# Working through changes to a minibinder against a Bacteroidota transcriptional regulator

The surface this binder covers is mostly one long helical face near the C-terminus of a Bacteroidota transcriptional regulator. A stripe of leucines and a phenylalanine runs along it, bordered by lysines, arginines and other polar residues. The binder is a 92-residue design that lays three helices against it.

Target sequence: MEGESDFISIPEDEVLFKKQYYSIGEVSAMFQLNTSLLRYWETEFDILKPRKNRKGDRHFRPEDIKNLYLIHHLLRQRKYTIEGAKDYLKKNKSKAQQNFELIQRLQKLKGFLLELKAGL

Starting binder: NLEKVLANLDYLNKEEIEALFNFVKSLKKEMKKLRKQMRKKLRRLKKKLKSEKDQKEIKKIEKQLKRLEKEDKFLEKLIKKLDKQRKKEAAQ

Predicted starting complex, target first:
């Protein structure tokens, strides 16, 4: 079951940033990970800083979800161990984040060019 | 900023660098073609008796061309860095 959940997608930024907070259940469904694994990753990775509401429920910001996506990529696609991913992020956090941002920017540019072409 | 992003391509393997290089080159080629078509349209619009609708369209195209010029400079810098990284990887 968990091996089959390696294929995930998250909403694009335009949709993702419409909500201020996502519940642990929503994040669990989004990443196809059980909540105990999400809590474990929260303890292991300090870039994950979900906040608790007045009831004590965990709430994930869109930024936390993008950080989770990076962690998921390292562990499931690049096959890092937990300790390897922690070391990688400690040394390379801004670099890895910037590579994802670069790819997003290029895809957005491609969409803009297609839009302009259609309007000719 | 853009220069920090361009300096940090070390995470991509040889195949990923090559794919990204080809993708960016393809984008630059399509953008050059599109800019040519847009400039041709702009020249045609400027030759007509200029209605308010035509003047609005001229300003829109000029704004879009100005934005594409900035993107072209960005892609040019990116291609140079990717090419440098490609050649570094090939020498190893």
């Amino acid at each position: 079951m968990e091996g089959e959940s390696d294929f995930i997608s998250i909403p694009e930024d335009e949709v993702l940033f419409k909500k201020q907070y996502y519940s642990i259940g929503e994040v669990s469904a989004m990443f196809q990970l059980n909540t105990s694994l999400l809590r474990y990753w929260e303890t292991e990775f300090d870039i994950l800083k979900p906040r608790k509401n007045r009831k004590g429920d965990r709430h994930f910001r869109p930024e936390d979800i993008k950080n989770l996506y990076l962690i998921h990529h390292l562990l499931r696609q690049r096959k890092y161990t937990i300790e390897g991913a922690k070391d990688y992020l400690k040394k390379n956090k801004s670099k890895a984040q910037q590579n994802f941002e670069l790819i997003q920017r290029l895809q957005k540019l491609k969409g803009f060019l297609l839009e302009l072409k259609a309007g000719l | 900023n853009l220069e920090k992003v361009l300096a940090n391509l070390d995470y991509l393997n040889k195949e990923e660098i090559e794919a990204l290089f080809n993708f960016v080159k393809s984008l630059k080629k399509e953008m050059k073609k599109l800019r040519k078509q847009m400039r041709k349209k702009l020249r045609r619009l400027k030759k007509k008796l200029k209605s308010e609708k035509d003047q609005k369209e001229i300003k829109k195209i000029e704004k879009q061309l100005k934005r594409l010029e900035k993107e072209d400079k960005f892609l040019e810098k990116l291609i140079k860095k990717l090419d440098k990284q490609r050649k570094k990887e090939a020498a190893q």

At the start, binder helices 2 and 3 share the stripe formed by target L102, L106, L109, F112, L113, L116 and L120. Helix 1 reaches the more polar region around target N92, K95, Q98 and N99, and binder E16 and E71 pair with target R78 and R105, respectively.

All structures and outcomes here come from computation, and no affinity has been measured. Each mutant is built on the running best, initially the starting binder, and compared with it.

## S26A

S26A leaves predicted affinity about where it was. This helix 2 position makes no steady target contact as either serine or alanine. Alanine generally suits a helix better, but no benefit shows here, and the starting binder remains the running best.

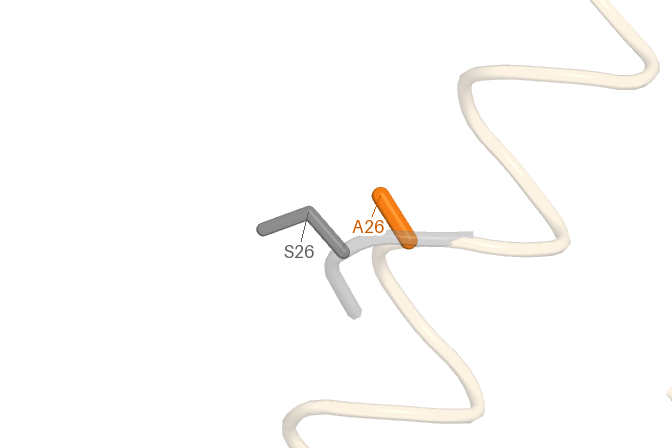
S26A, with no target residue near enough to draw; close-ups show the old side chain in gray, the new one in orange and target residues in blue. Only one of the repeated predictions is pictured each time, with dashes for its possible hydrogen bonds; the description keeps to bonds found in a majority of the models.

## Y11H

Predicted affinity holds steady with Y11H. The helix 1 tyrosine rests against target N92 and K95, and its backbone hydrogen-bonds to target R78. Histidine keeps only the K95 contact and adds a hydrogen bond there, which may offset the losses. Tyrosine stays.

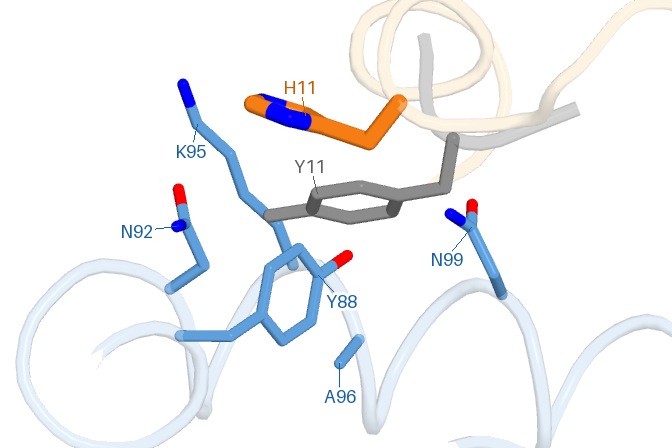
Y11H beside target Y88, N92, K95, A96 and N99.

## E30D

E30D has no appreciable effect on predicted affinity. Glutamate on helix 2 only grazes target K117, and the shorter aspartate grazes target L113 instead. There is apparently little to lose by shortening this acid, and the change is dropped.

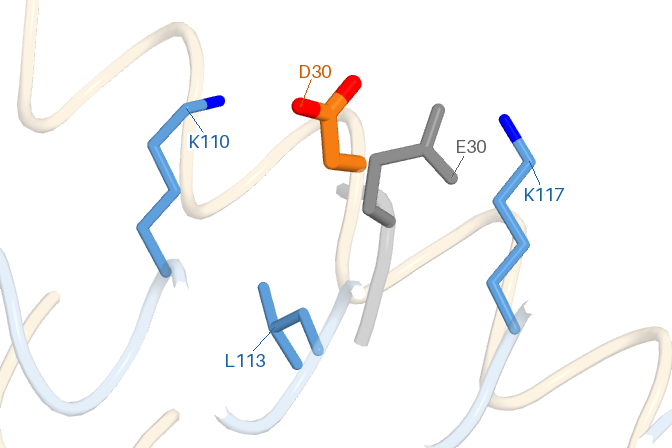
E30D with target K110, L113 and K117.

## L20M

With L20M, predicted affinity is essentially unchanged. The helix 2 leucine just brushes target L102 and L106, whereas flexible methionine settles against L106. Binder L2 also reaches target R105, but binder N8 loses its hydrogen bond to target Q98. These may cancel out, and leucine is retained.

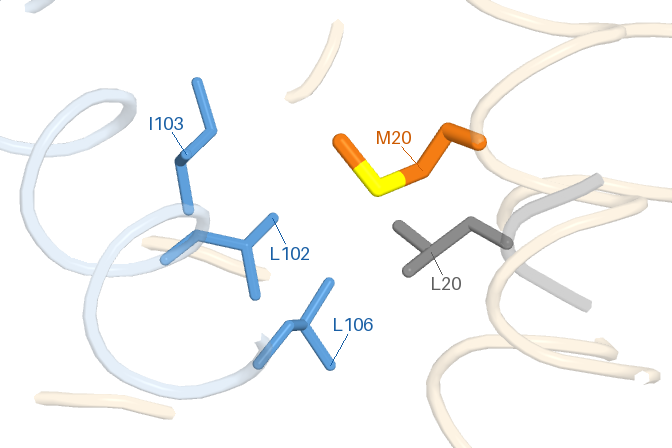
L20M near target L102, I103 and L106.

## N8Q

N8Q makes no real difference to predicted affinity. Asparagine on helix 1 touches target K95, hydrogen-bonds to Q98 and has a backbone hydrogen bond with N99. The longer glutamine merely leans on Q98, so those bonds seem dispensable in this design. The running best keeps N8.

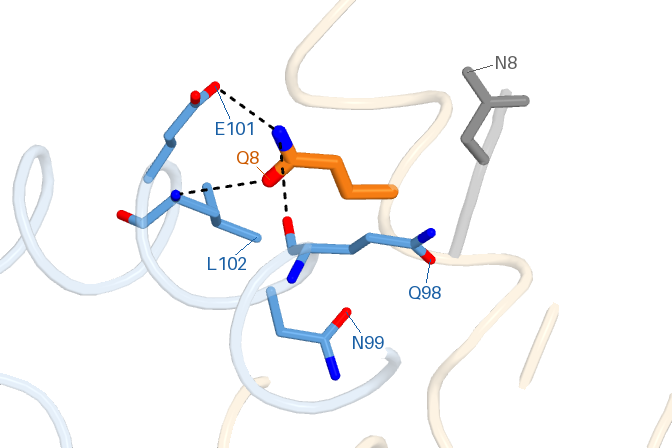
N8Q with target Q98, N99, E101 and L102, the old binder overlaid on the new pose.

## Y11Q

Predicted affinity stays level with Y11Q. Glutamine still lies against target K95 but gives up tyrosine's contact with N92 and the backbone hydrogen bond to R78. Together with histidine, this suggests the tyrosine ring is not essential. Glutamine is not adopted.

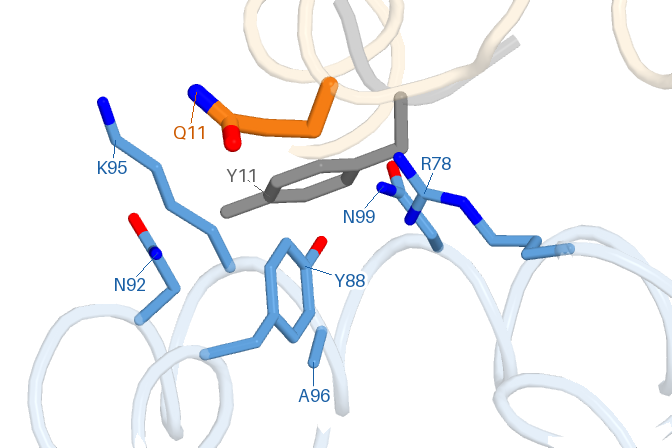
Y11Q among target R78, Y88, N92, K95, A96 and N99.

## K4T

K4T neither increases nor decreases predicted affinity noticeably. Both side chains only skim target Q98 from helix 1, so length and charge seem to matter little here. Binder L27 picks up contacts with target L109 and L113 to no evident benefit, and lysine stays.

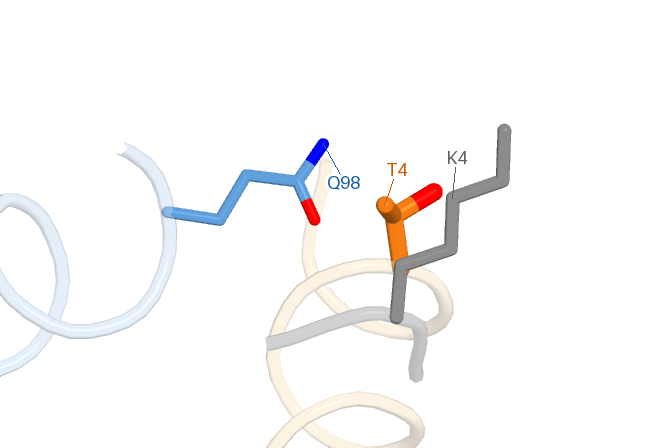
K4T next to target Q98.

## E30R

Reversing the charge with E30R leaves predicted affinity much the same. Glutamate's faint contact with target K117 gives way to an arginine close to target K110, while binder F23 gains a contact with target Q107. Like charges should repel, but flexible side chains at an interface edge can often accommodate that. The change is set aside.

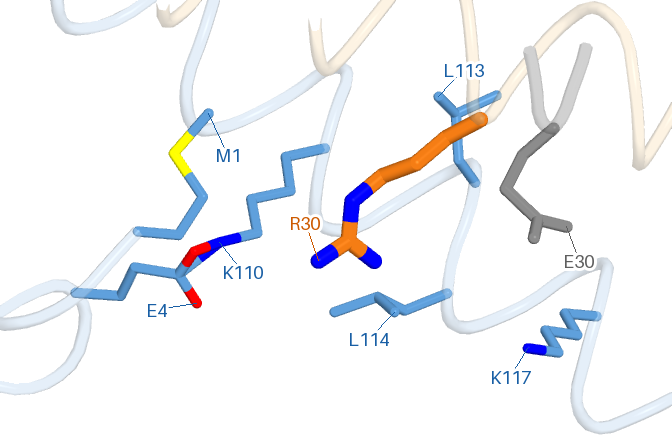
E30R with target M1, E4, K110, L113, L114 and K117.

## L78D

For L78D, predicted affinity is about the same. The helix 3 leucine sits on target L102 and L106; aspartate keeps L102 and forms a salt bridge with target R105.

The pose also shifts. Binder V5 moves from target L102 to I103, binder L6 and L9 reach target I103 and F100, respectively, and the binder N8 hydrogen bond to target Q98 and binder Y11 contact with target K95 disappear. The rearrangement may compensate for placing a charge beside the hydrophobic stripe. Leucine is kept.

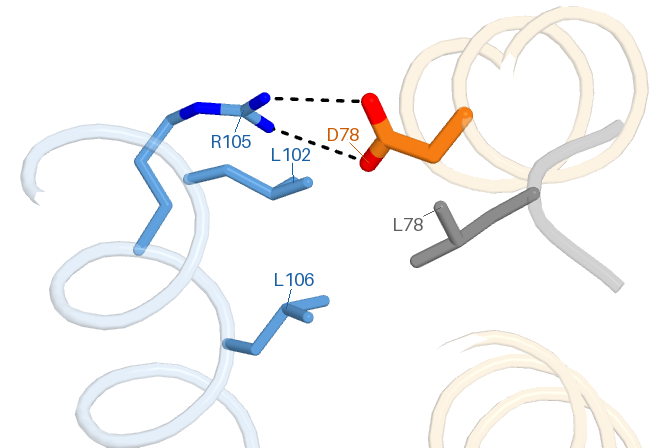
L78D against target L102, R105 and L106.

## Y11E/M38A/E71D

The Y11E/M38A/E71D mutant shows no clear change in predicted affinity. Binder E11 only brushes target R78, Y88, K95 and N99, losing tyrosine's firmer contacts. On helix 2, A38 keeps target L120 but no longer reaches L116. On helix 3, D71 keeps target L109 but loses the R105 salt bridge.

Elsewhere, binder E30 pairs with target K117 and binder Q64 meets target F112, while binder L34 and Q37 leave target L120. The individual effects cannot be separated, and the starting binder is still the running best.

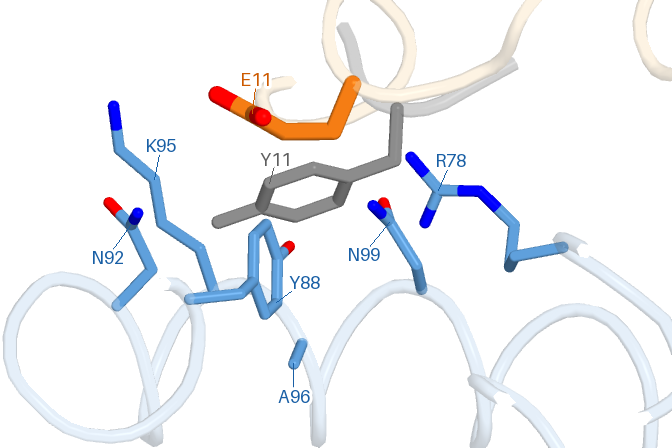
Y11E from the triple mutant, with target R78, Y88, N92, K95, A96 and N99.

## L12F

L12F increases predicted affinity. Leucine, in the loop between helices 1 and 2, has no steady target contact, whereas phenylalanine lies against target N99, L102 and I103. The larger ring probably covers hydrophobic surface that leucine cannot reach.

Binder E16 also gains packing and a hydrogen bond with target H73, and binder A19 meets target D6, so some of the benefit may be indirect. This mutant becomes the running best.

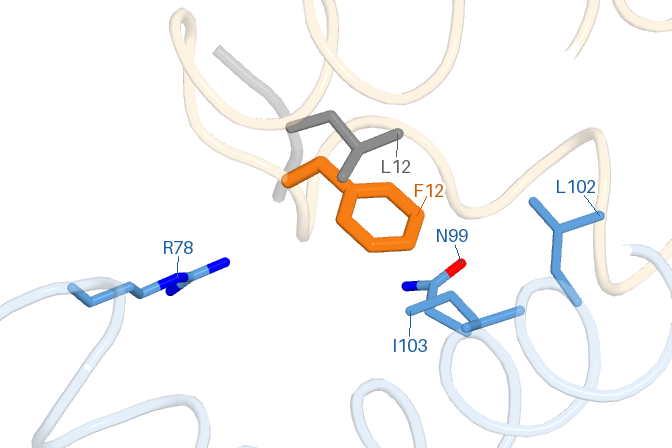
L12F with target R78, N99, L102 and I103.

## V5L

Adding V5L leaves predicted affinity roughly unchanged. Valine on helix 1 contacts target L102, and the longer leucine extends to E101 as well, while binder N8 gains a contact with target K95. The extra reach is apparently not enough by itself, so the running best still carries only L12F.

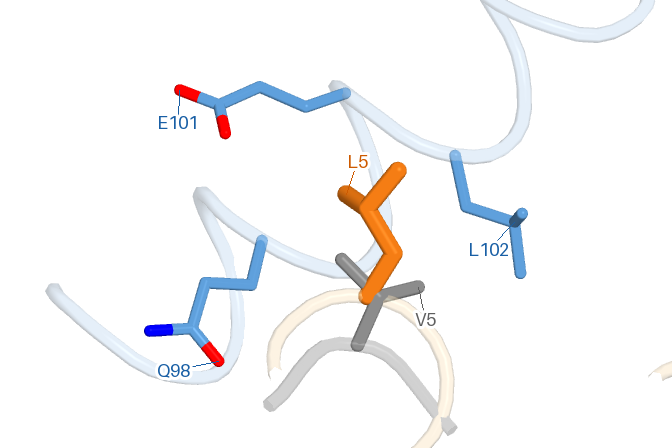
V5L beside target Q98, E101 and L102.

## V24L

Predicted affinity decreases with V24L. Either side chain on helix 2 contacts target L106, but binder E16 now loses target H73 and binder A19 loses target D6, the same contacts that arrived with L12F. A plausible reading is that the bulkier leucine disturbs how the beginning of helix 2 sits. Valine stays.

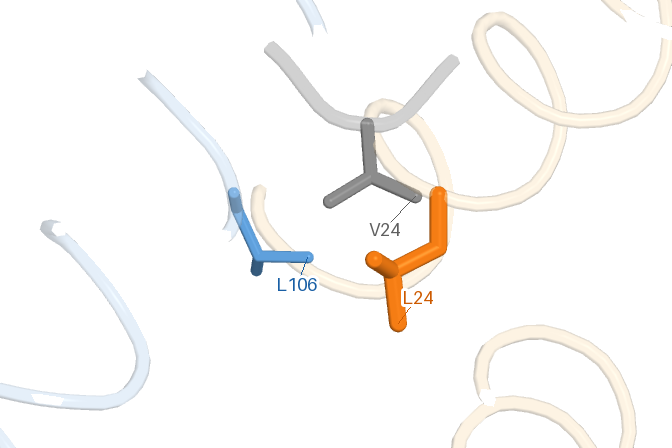
V24L against target L106.

## V5L/S26A/M38A

Together, V5L/S26A/M38A increase predicted affinity. Binder L5 spans target E101, L102 and R105, where valine touches only L102. Position 26, which contacts target M1 in the running best, does so as alanine too. Position 38 trades methionine's contact with target L116 for alanine's with L120.

Binder N8 gains target K95, binder A19 gains target G3, and binder E30 moves from target M1 to L113, while binder L34 and Q37 leave target L120. Each change has appeared in an earlier neutral mutant, so none can take the credit alone. All three join L12F in the running best.

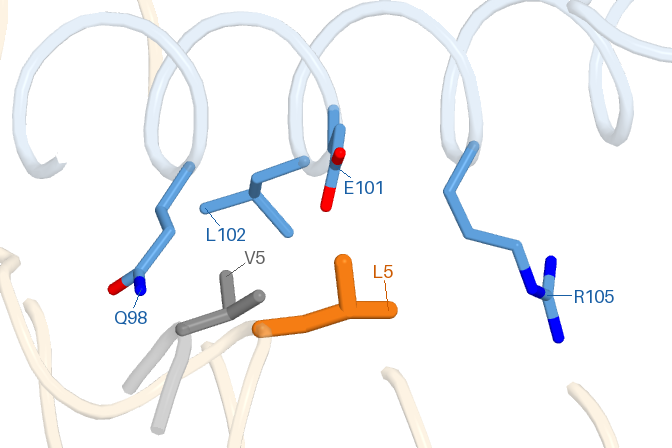
V5L from the triple mutant, with target Q98, E101, L102 and R105.

## Y11L

Y11L brings an increase in predicted affinity. Leucine preserves tyrosine's packing against target N92 and K95 and the backbone hydrogen bond to R78. Binder L6 gains target L102, while binder L5 loses target R105.

The contacts do not clearly explain the gain. A compact nonpolar side chain may fit the aliphatic stem of target K95 well, though the polar replacements were tested on the starting binder and are not directly comparable. Y11L is carried forward.

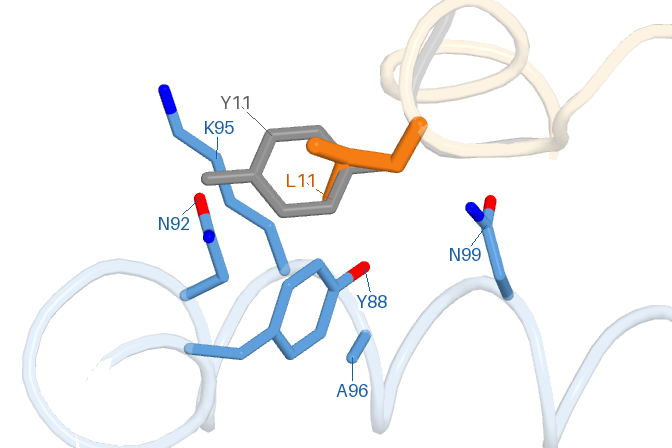
Y11L with target Y88, N92, K95, A96 and N99.

## R39K

Predicted affinity barely moves with R39K. Neither residue makes steady contact with the target from this helix 2 position, and the positive charge is conserved. The running best keeps arginine.

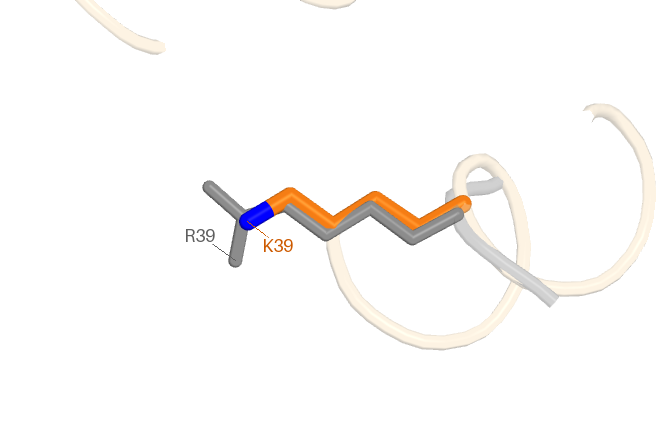
R39K, with no target residue close enough to be shown.

## E16R

E16R sharply decreases predicted affinity. Glutamate on helix 2 forms a salt bridge with target R78 and both packs against and hydrogen-bonds to target H73. Arginine holds no steady contact, probably because its positive charge is repelled by R78.

The pose shifts too. Binder L5, L6 and N8 lose target E101, L102 and K95, respectively, while binder L2, L6 and L27 find target K110, Q107 and L109. This suggests the glutamate helps hold the binder in register, and it stays.

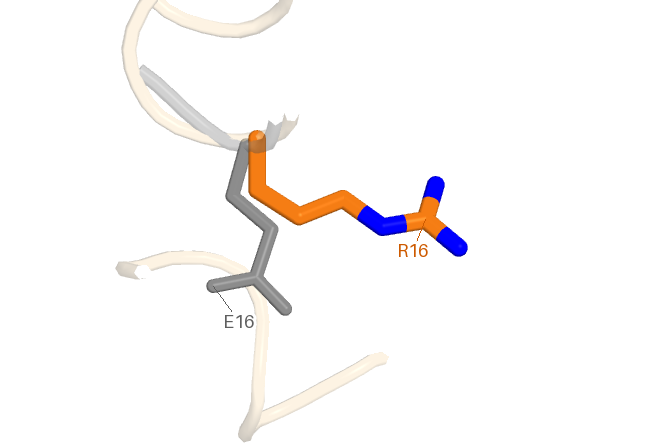
E16R with the old binder overlaid on the new pose and no target residue near enough to draw.

## L2D

L2D leaves predicted affinity about level. Leucine near the start of helix 1 has no steady target contact, whereas aspartate forms a salt bridge with target R105. Binder L5 regains R105, but binder F12 loses target I103 and binder F74 loses target L106. The lost packing may offset the new charge pair, and the change is not kept.

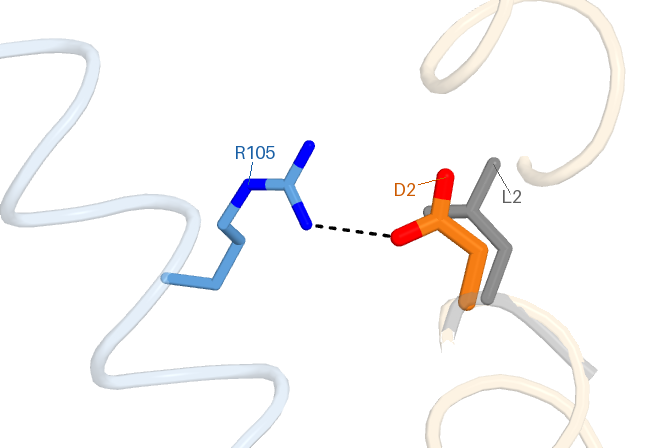
L2D beside target R105.

## The overall best design

The best design is V5L/Y11L/L12F/S26A/M38A. Its predicted affinity shows a large increase over the starting binder, and its interface is modelled with confidence.

Final binder: NLEKLLANLDLFNKEEIEALFNFVKALKKEMKKLRKQARKKLRRLKKKLKSEKDQKEIKKIEKQLKRLEKEDKFLEKLIKKLDKQRKKEAAQ

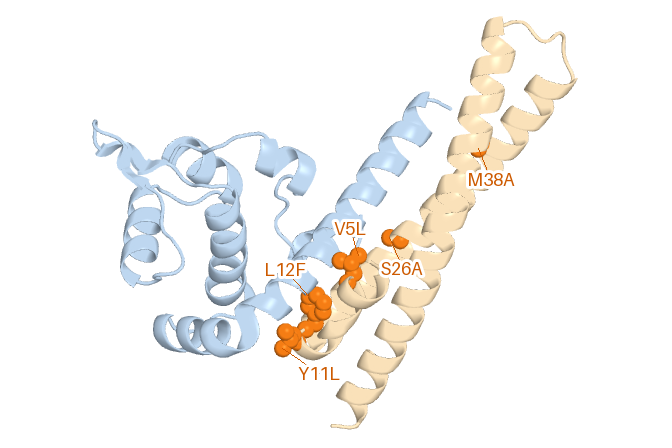
The whole final complex, with the target in pale blue, the binder in pale orange and the side chains that differ from the start as orange spheres.

## What this target wants from a binder

The predictions favor broad nonpolar coverage of the target's leucine stripe. Binder F23, V24, L27, M31 and L34 on helix 2 and L68, F74, L75 and L78 on helix 3 supply it, although most were never varied. Helix 2 also meets the target's N-terminus through binder A19, N22, F23, A26 and L27.

The clearest preferences lie around the binder's first loop. The predictions favor an acid at position 16 facing target H73 and R78, a large aromatic at 12 against target N99 and I103, and leucine at 11 against target N92 and K95. Position 24 does better with compact valine than with leucine. Leucine at 5 and alanines at 26 and 38 are supported only as a set.

The changes to avoid are a positive charge at binder position 16 and added bulk at 24. Binder positions 4, 30 and 39 tolerate the replacements tried. New salt bridges to target R105, from binder position 2 or 78, come with lost packing and no predicted gain, so an added contact is best judged alongside whatever it displaces.